The antibody Fv studied here covers a surface of the DUF1874 domain-containing protein from Desulfurella where helices meet strands. Arginines and lysines lie among hydrophobic side chains, with an aspartate on a nearby loop.

Target sequence: MVFLQSLISKNFFDIEILLKFATIHIMVYVLNGPILTNFGLFRYRRITILQAKKILKSSTFISAVGHEATAMLLSDLLEAEIKYNRVAIVMQEGDIAVVFHLLTRLEEGQILSISELCSKDYTLGLLKKLE

Starting Fv: VH: EVQLVQSGAEVKKPGASVKVSCKASGYTITDDDLYWVRQAPGQGLEWIGEIFFEVSQINFNEKFKSRATLTVDTSTSTAYLELSSLRSEDTAVYYCARDDDEGYWGQGTLVTVSS VL: DIQMTQSPSSLSASVGDRVTITCKASQNIYRDLAWFQQKPGKAPKGLIYSARILYSGVPSRFSGSGSGTDFTLTISSLQPEDFATYYCQQGVYIPITFGQGTKVEIK

Structure prediction before any mutation:
């Protein structure tokens, strides 16, 4: 469902790709940390802030970010409404997740601004369940 | 092993079009985003645009948007850049590149635009 | 558009030298900076992404640092195969932009 709207863009005319996406139901998640909740074959690769923003702007997504300060930070960083939502998710074949992983331990109650994030080690990744 | 093999050099007159191919092997071409960059003689690198497969979008540098077309043929694992209304300043080496952790680029395609 | 300014434009160095190249962005690009190496007549090759993470197969003598607007590529002990032109690239804003390049020449 998510890819059908993207495939209708004026600059993408490959009908074979369009038909594939029209038959696939894909969920998009936002995660804090690369946590796998079920067995399977996954592909995890780096993405840029720009790539993360494009994914979230073109898709309906479910936040699984269980820390309010992180949800606020990510909403600002990725220019998307990423809500605090303490939930467990189970990814199905074809599902993807934008994964934020802050590598620096935060003190209790600490809230980072975008400028403070710039000085911290973090990663943005794309997790895709293949099987 | 991942490879991106591009079509051969082209010589074109102003106002013509050119279509550069980029054949992928060693992976499924839609697994990673593909982008195009050019380099004029003696100059730096200029980003043309990309196919962002995860959300099936094509993004362009606005400079090229009216003249450039990016396509992919999954049956032949080949991506294409078509640039129309060529000018002498479009003379450059055109590269395709895969956006992944390996940093591989195609070998480049020289397009020369001269009268 | 985000301007990426490299310094120096060129330098001469000997095998074994430590080489430092800087890249400045006209706006905050966080850590989304990549470095590429290009030898004459060849396509660019990825060295570093996310400011400091090495691409696969890149020798450990290459390192990157910086965040925000100021970034550095360092080659700790220059080897004969390192004589090339180096480019930085920002990955935050469309159009994706590159620095003008730094040519590292044999002395």
């Amino acid at each position: 469902m998510v890819f059908l709207q993207s495939l209708i863009s004026k600059n993408f005319f490959d009908i074979e790709i369009l038909l594939k996406f029209a038959t696939i139901h894909i969920m998009v998640y936002v995660l804090n940390g690369p946590i796998l909740t079920n067995f399977g074959l996954f592909r995890y690769r780096r993405i840029t802030i720009l790539q993360a923003k494009k994914i979230l702007k073109s898709s309906t997504f479910i936040s699984a970010v269980g820390h309010e300060a992180t949800a606020m930070l990510l909403s600002d960083l990725l220019e998307a409404e990423i809500k605090y939502n303490r939930v467990a998710i189970v990814m199905q074949e074809g599902d993807i997740a934008v994964v934020f992983h802050l590598l620096t331990r935060l003190e209790e109650g600490q809230i980072l601004s975008i400028s403070e994030l710039c000085s911290k080690d973090y990663t943005l990744g794309l997790l895709k369940k293949l099987e | 092993e991942v490879q991106l093999v591009q079509s051969g050099a082209e010589v074109k007159k102003p106002g013509a079009s050119v279509k550069v191919s980029c054949k992928a092997s060693g992976y499924t071409i839609t697994d990673d985003d593909l982008y195009w960059v050019r380099q004029a003689p003696g100059q730096g690198l200029e980003w043309i645009g990309e196919i962002f497969f995860e959300v099936s979008q094509i993004n362009f540098n606005e400079k090229f948007k009216s003249r450039a077309t990016l396509t992919v043929d999954t049956s032949t694992s080949t991506a294409y850049l078509e640039l129309s209304s060529l000018r002498s300043e479009d003379t450059a080496v055109y590269y395709c590149a895969r956006d992944d952790d390996e940093g591989y680029w195609g070998q480049g395609t020289l397009v020369t635009v001269s009268s | 558009d985000i301007q990426m300014t490299q310094s120096p434009s060129s330098l001469s160095a000997s095998v074994g030298d430590r080489v430092t190249i800087t890249c400045k962005a006209s706006q905050n690009i966080y850590r989304d900076l990549a470095w590429f190496q290009q030898k004459p007549g060849k396509a660019p090759k990825g060295l570093i992404y996310s400011a400091r993470i090495l691409y696969s197969g890149v020798p450990s003598r290459f390192s990157g640092s910086g965040s925000g607007t100021d970034f550095t590529l360092t080659i700790s002990s220059l080897q004969p195969e390192d004589f090339a032109t180096y480019y930085c690239q920002q990955g935050v804003y469309i159009p994706i932009t590159f620095g003008q390049g730094t040519k590292v020449e044999i002395k």

Numbering runs sequentially along each chain. All structures and effects come from computer prediction, and none has been confirmed by experiment. Each trial is built on the current lead, initially the starting Fv, and compared with it.

Trial 1 makes heavy-chain V55I in CDR-H2, and predicted affinity is about the same. Valine packs on target I55 and S58, while isoleucine packs on target K54 and I55. The extra carbon seems only to exchange one neighbor for another, and the lead stays as it is.

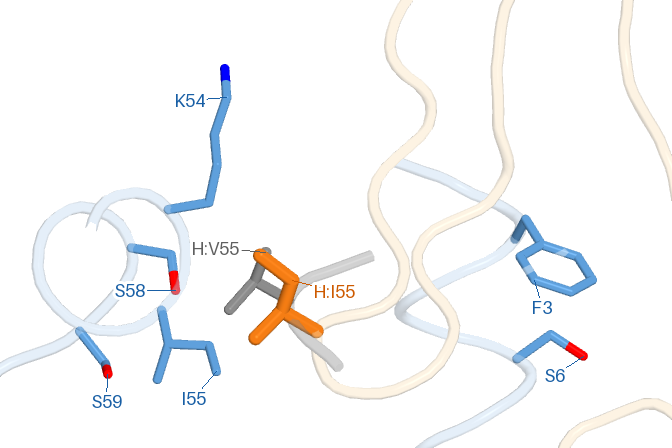
Heavy-chain V55I near target K54, I55 and S58, with the old side chain gray, the new one orange and target residues blue. Here and below, any dashes link polar atoms that lie close in one sampled model; the text follows the consensus of the predictions, so the two can differ.

Trial 2 tests heavy-chain V55I+light-chain R52K, with little change in predicted binding. The isoleucine repeats its exchange of neighbors. In CDR-L2, lysine preserves the arginine's salt bridge to target D121, suggesting that either positive side chain serves. Neither mutation is kept.

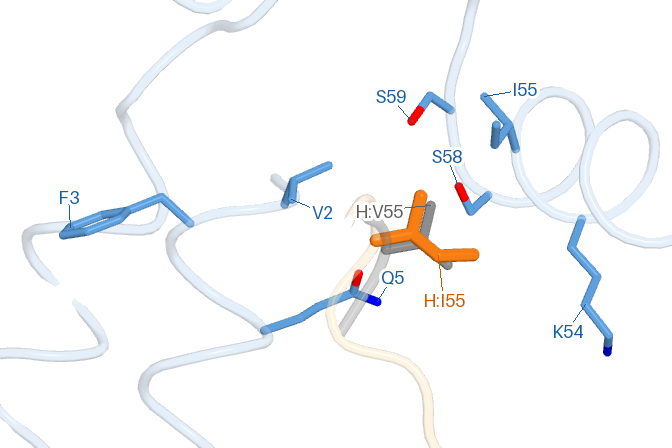
Heavy-chain V55I beside target K54, I55 and S58.

Trial 3, light-chain Y93D in CDR-L3, leaves the modelled interaction essentially unchanged. Tyrosine has no stable contact, and aspartate only grazes target L50, which cannot pair with its charge. The tyrosine remains.

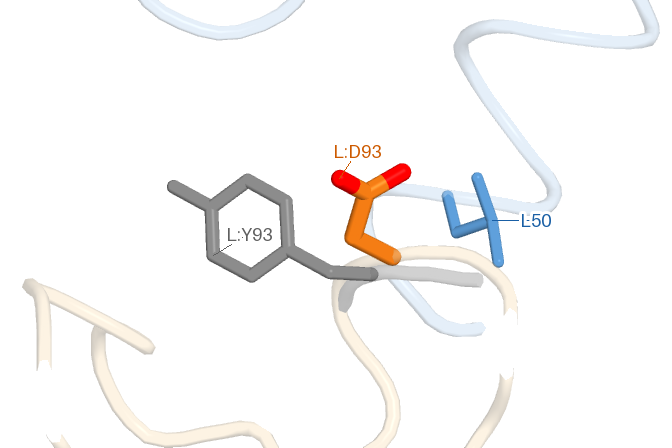
Light-chain Y93D near target L50.

Trial 4 combines heavy-chain I58P+light-chain D32K and is expected to be a much weaker binder, with no reliable placement on the target. The CDR-H2 isoleucine has no lasting contact, but the CDR-L1 aspartate rests against target T48 and I49 and hydrogen-bonds to the latter's backbone. Lysine cannot accept such a bond, and proline may distort its loop. Either could be responsible, and both are dropped.

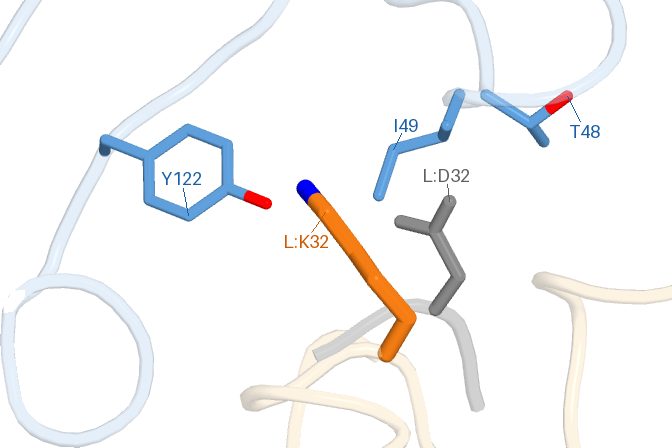
Light-chain D32K with target T48, I49 and Y122.

Trial 5, heavy-chain N59S in CDR-H2, is predicted to boost binding. Asparagine only brushes target K54, whereas serine hydrogen-bonds to it. Heavy-chain E54 also gains a salt bridge to target K128. The short hydroxyl side chain may suit the spacing to the lysine better, and this design becomes the current lead.

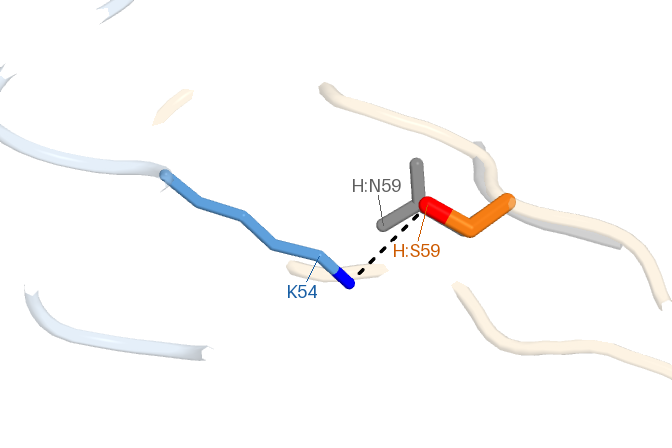
Heavy-chain N59S next to target K54.

Trial 6 introduces light-chain V92G in CDR-L3, and predicted affinity holds level. Both residues just skim target L50, so the valine side chain appears to contribute little here. The bridge to target K128 is lost, and the lead is unchanged.

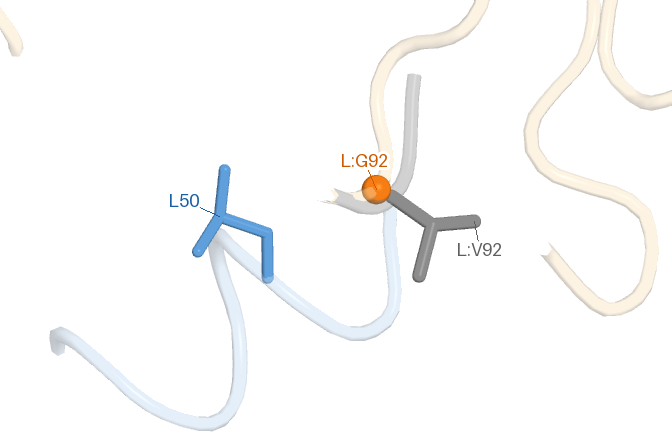
Light-chain V92G near target L50.

With heavy-chain D33N+D100S in trial 7, the modelled interaction gets stronger. In CDR-H1, residue 33 switches its hydrogen bond from target Q51 to R45. In CDR-H3, residue 100, previously without a steady partner, bonds through its backbone to target R46. Heavy-chain E54 trades target K128 for R45, and the light-chain G91 backbone bonds to target T48. Removing two acids near arginines may let the loops settle into better hydrogen-bonding positions. The pair joins the lead, with neither mutation's share isolated.

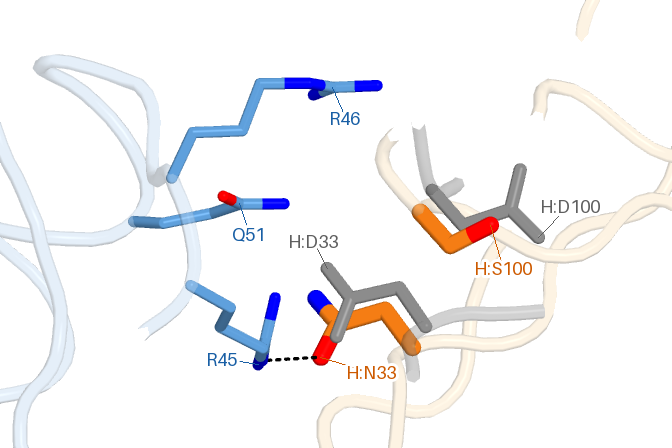
Heavy-chain D33N+D100S with target R45, R46 and Q51.

In trial 8, heavy-chain F52W in CDR-H2, predicted affinity is far lower. Phenylalanine lies against target Q51, K54 and I55. Tryptophan reaches target I47 but leaves K54, and the light-chain G91 hydrogen bond disappears. The larger ring probably fits poorly against this helix, so phenylalanine stays.

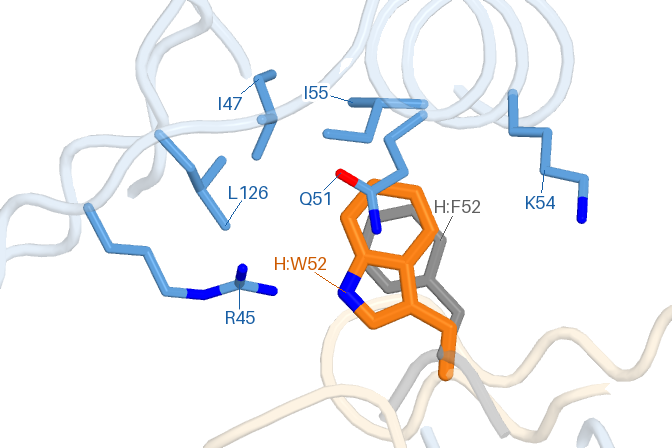
Heavy-chain F52W among target I47, Q51, K54 and I55.

Trial 9, light-chain Y30F in CDR-L1, is expected to bind about as well as the lead. Both rings nestle against target I49, L77, I114 and C118, implying that the hydroxyl matters little on this hydrophobic patch. The mutation is not adopted.

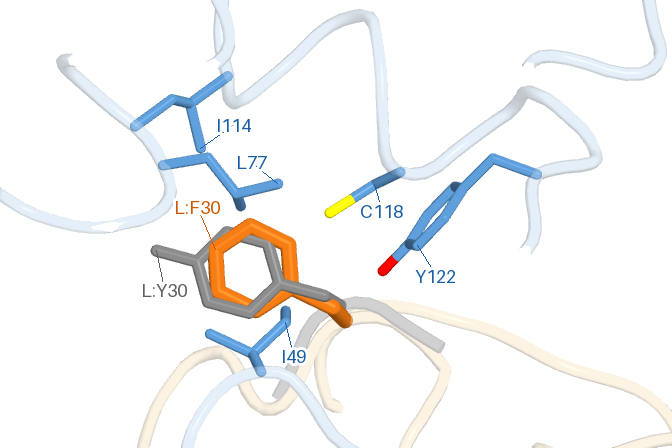
Light-chain Y30F against target I49, L77, I114 and C118.

Trial 10 pairs heavy-chain S56Y+light-chain G91D and is predicted to diminish binding. The CDR-H2 serine only grazes the target's N-terminal region, while tyrosine packs there on L7, F12, I17 and F21. In CDR-L3, aspartate presses on target T48 but loses glycine's backbone hydrogen bond to it. Crowding there might outweigh the added packing, though the two effects cannot be separated. Both mutations are discarded.

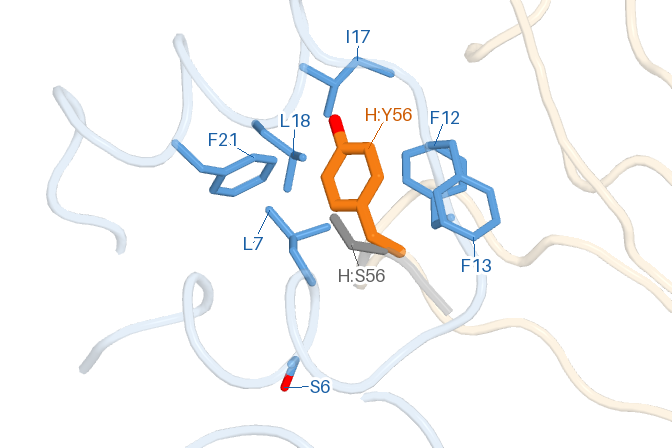
Heavy-chain S56Y with target L7, F12, I17 and F21.

For heavy-chain Q57W in trial 11, the modelled interaction gets much weaker. This CDR-H2 glutamine lightly touches target K54 and S58. Tryptophan packs on that lysine, but the Fv shifts, and heavy-chain D31, D32 and N33 lose polar bonds to target R43 and R45. The bulky ring plausibly levers CDR-H1 away from the arginines. Glutamine is retained.

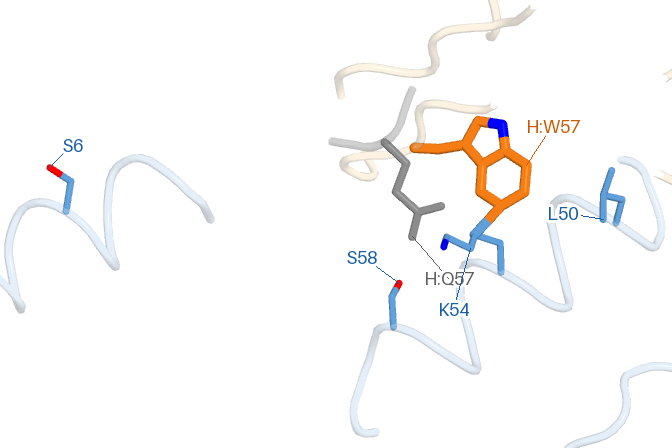
Heavy-chain Q57W near target K54 and S58.

Trial 12 makes light-chain R31K in CDR-L1, with no appreciable effect on predicted affinity. Like arginine, lysine bonds to the target K120 backbone, pairs with D121 and packs on Y122. A long, positive side chain seems sufficient, and the lead keeps its arginine.

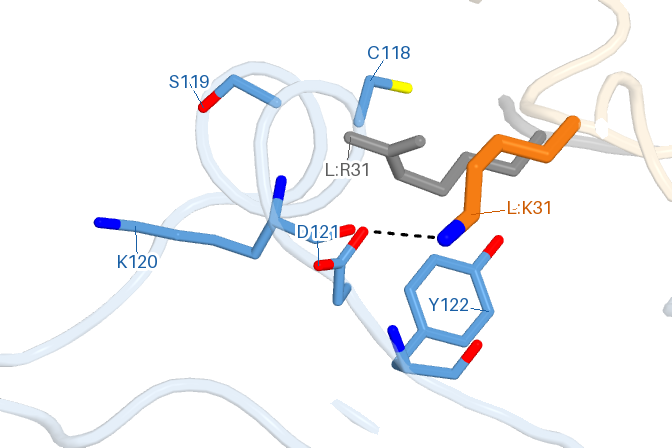
Light-chain R31K beside target K120, D121 and Y122.

Trial 13, light-chain Y93D+I94E in CDR-L3, is expected to be a stronger binder. Aspartate replaces an unengaged tyrosine and forms a salt bridge with target K53. Glutamate preserves isoleucine's packing on target L50 while adding packing and a salt bridge at K54. The loop's backbone also gains hydrogen bonds to target L50 and K53. Acids likely complement these neighboring lysines. Y93D alone was neutral on an earlier lead and I94E is untested alone, so the credit belongs to the pair, which is carried forward.

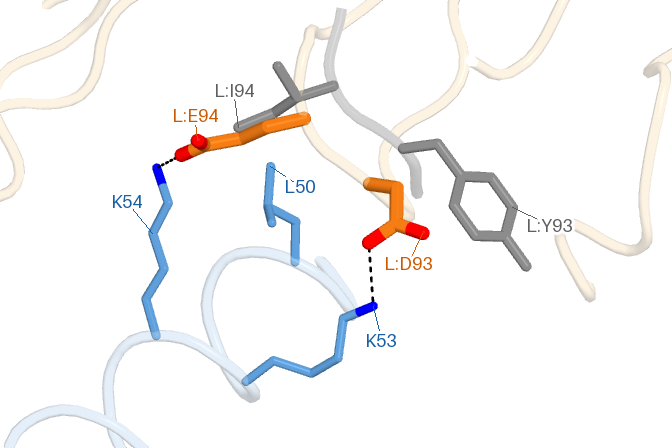
Light-chain Y93D+I94E with target L50, K53 and K54.

Trial 14 returns to heavy-chain V55I, and predicted affinity is higher. In the current lead, valine packs only on target I55, whereas isoleucine spans target K54, I55 and S58. Unlike in trials 1 and 2, the extra carbon now adds neighbors without giving one up, perhaps because intervening mutations have adjusted the fit. It enters the lead.

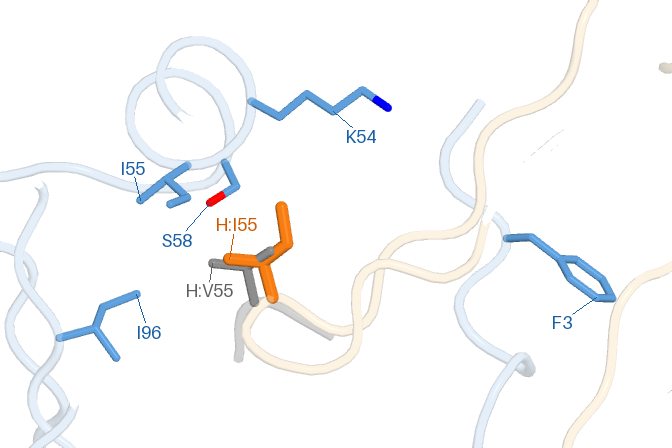
Heavy-chain V55I alongside target K54, I55 and S58.

Trial 15, heavy-chain F52N, is expected to be a weaker binder. Phenylalanine covers target Q51, K54, I55 and L126, while asparagine merely grazes K54. The Fv moves, and heavy-chain N33 loses its bond to target R45. Together with trial 8, this suggests that the site needs hydrophobic bulk of about phenylalanine's size. The mutation is dropped.

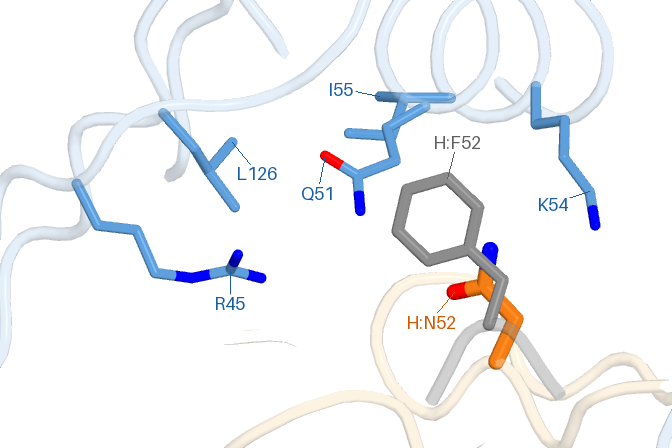
Heavy-chain F52N with target Q51, K54, I55 and L126.

The best design overall comes from trial 14 and carries heavy-chain D33N+V55I+N59S+D100S and light-chain Y93D+I94E. Its interface is modelled with confidence, and its predicted affinity is far higher than that of the starting Fv.

Final Fv: VH: EVQLVQSGAEVKKPGASVKVSCKASGYTITDDNLYWVRQAPGQGLEWIGEIFFEISQISFNEKFKSRATLTVDTSTSTAYLELSSLRSEDTAVYYCARDSDEGYWGQGTLVTVSS VL: DIQMTQSPSSLSASVGDRVTITCKASQNIYRDLAWFQQKPGKAPKGLIYSARILYSGVPSRFSGSGSGTDFTLTISSLQPEDFATYYCQQGVDEPITFGQGTKVEIK

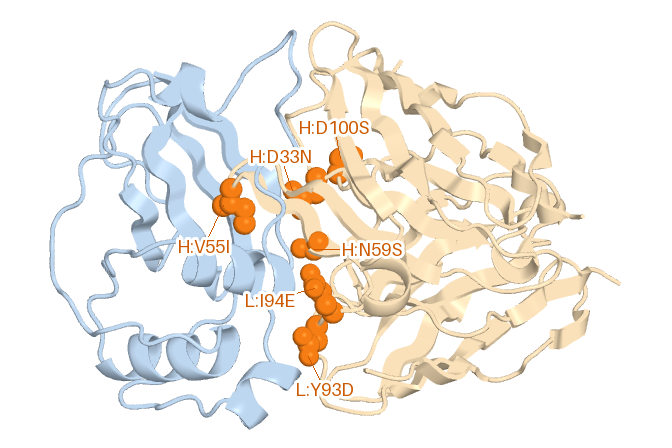
The final complex, with the target pale blue, the Fv pale orange and side chains that differ from the start as orange spheres.

Against this target, the predictions favor acidic and hydrogen-bonding partners for R43, R45 and R46, supplied by heavy-chain D31, D32, N33, E54 and the CDR-H3 stretch from D99 to D101. Along the target helix bearing K54, they favor phenylalanine at heavy-chain 52, isoleucine at 55 once the surrounding loops suit it, and serine at 59. They also favor acids at light-chain 93 and 94 as a pair, although only the glutamate keeps its salt bridge in the final model. The target's I49 patch takes tyrosine or phenylalanine at light-chain 30, and target D121 takes arginine or lysine at light-chain 31 and 52.

The models argue against tryptophan at heavy-chain 52 or 57 and against asparagine at 52. More tentatively, they favor leaving light-chain D32 and G91 in place, since both hydrogen-bond to the target and both were replaced in unfavorable pairs, alongside heavy-chain I58P and S56Y respectively. Added packing appears to help only when the surrounding polar bonds survive.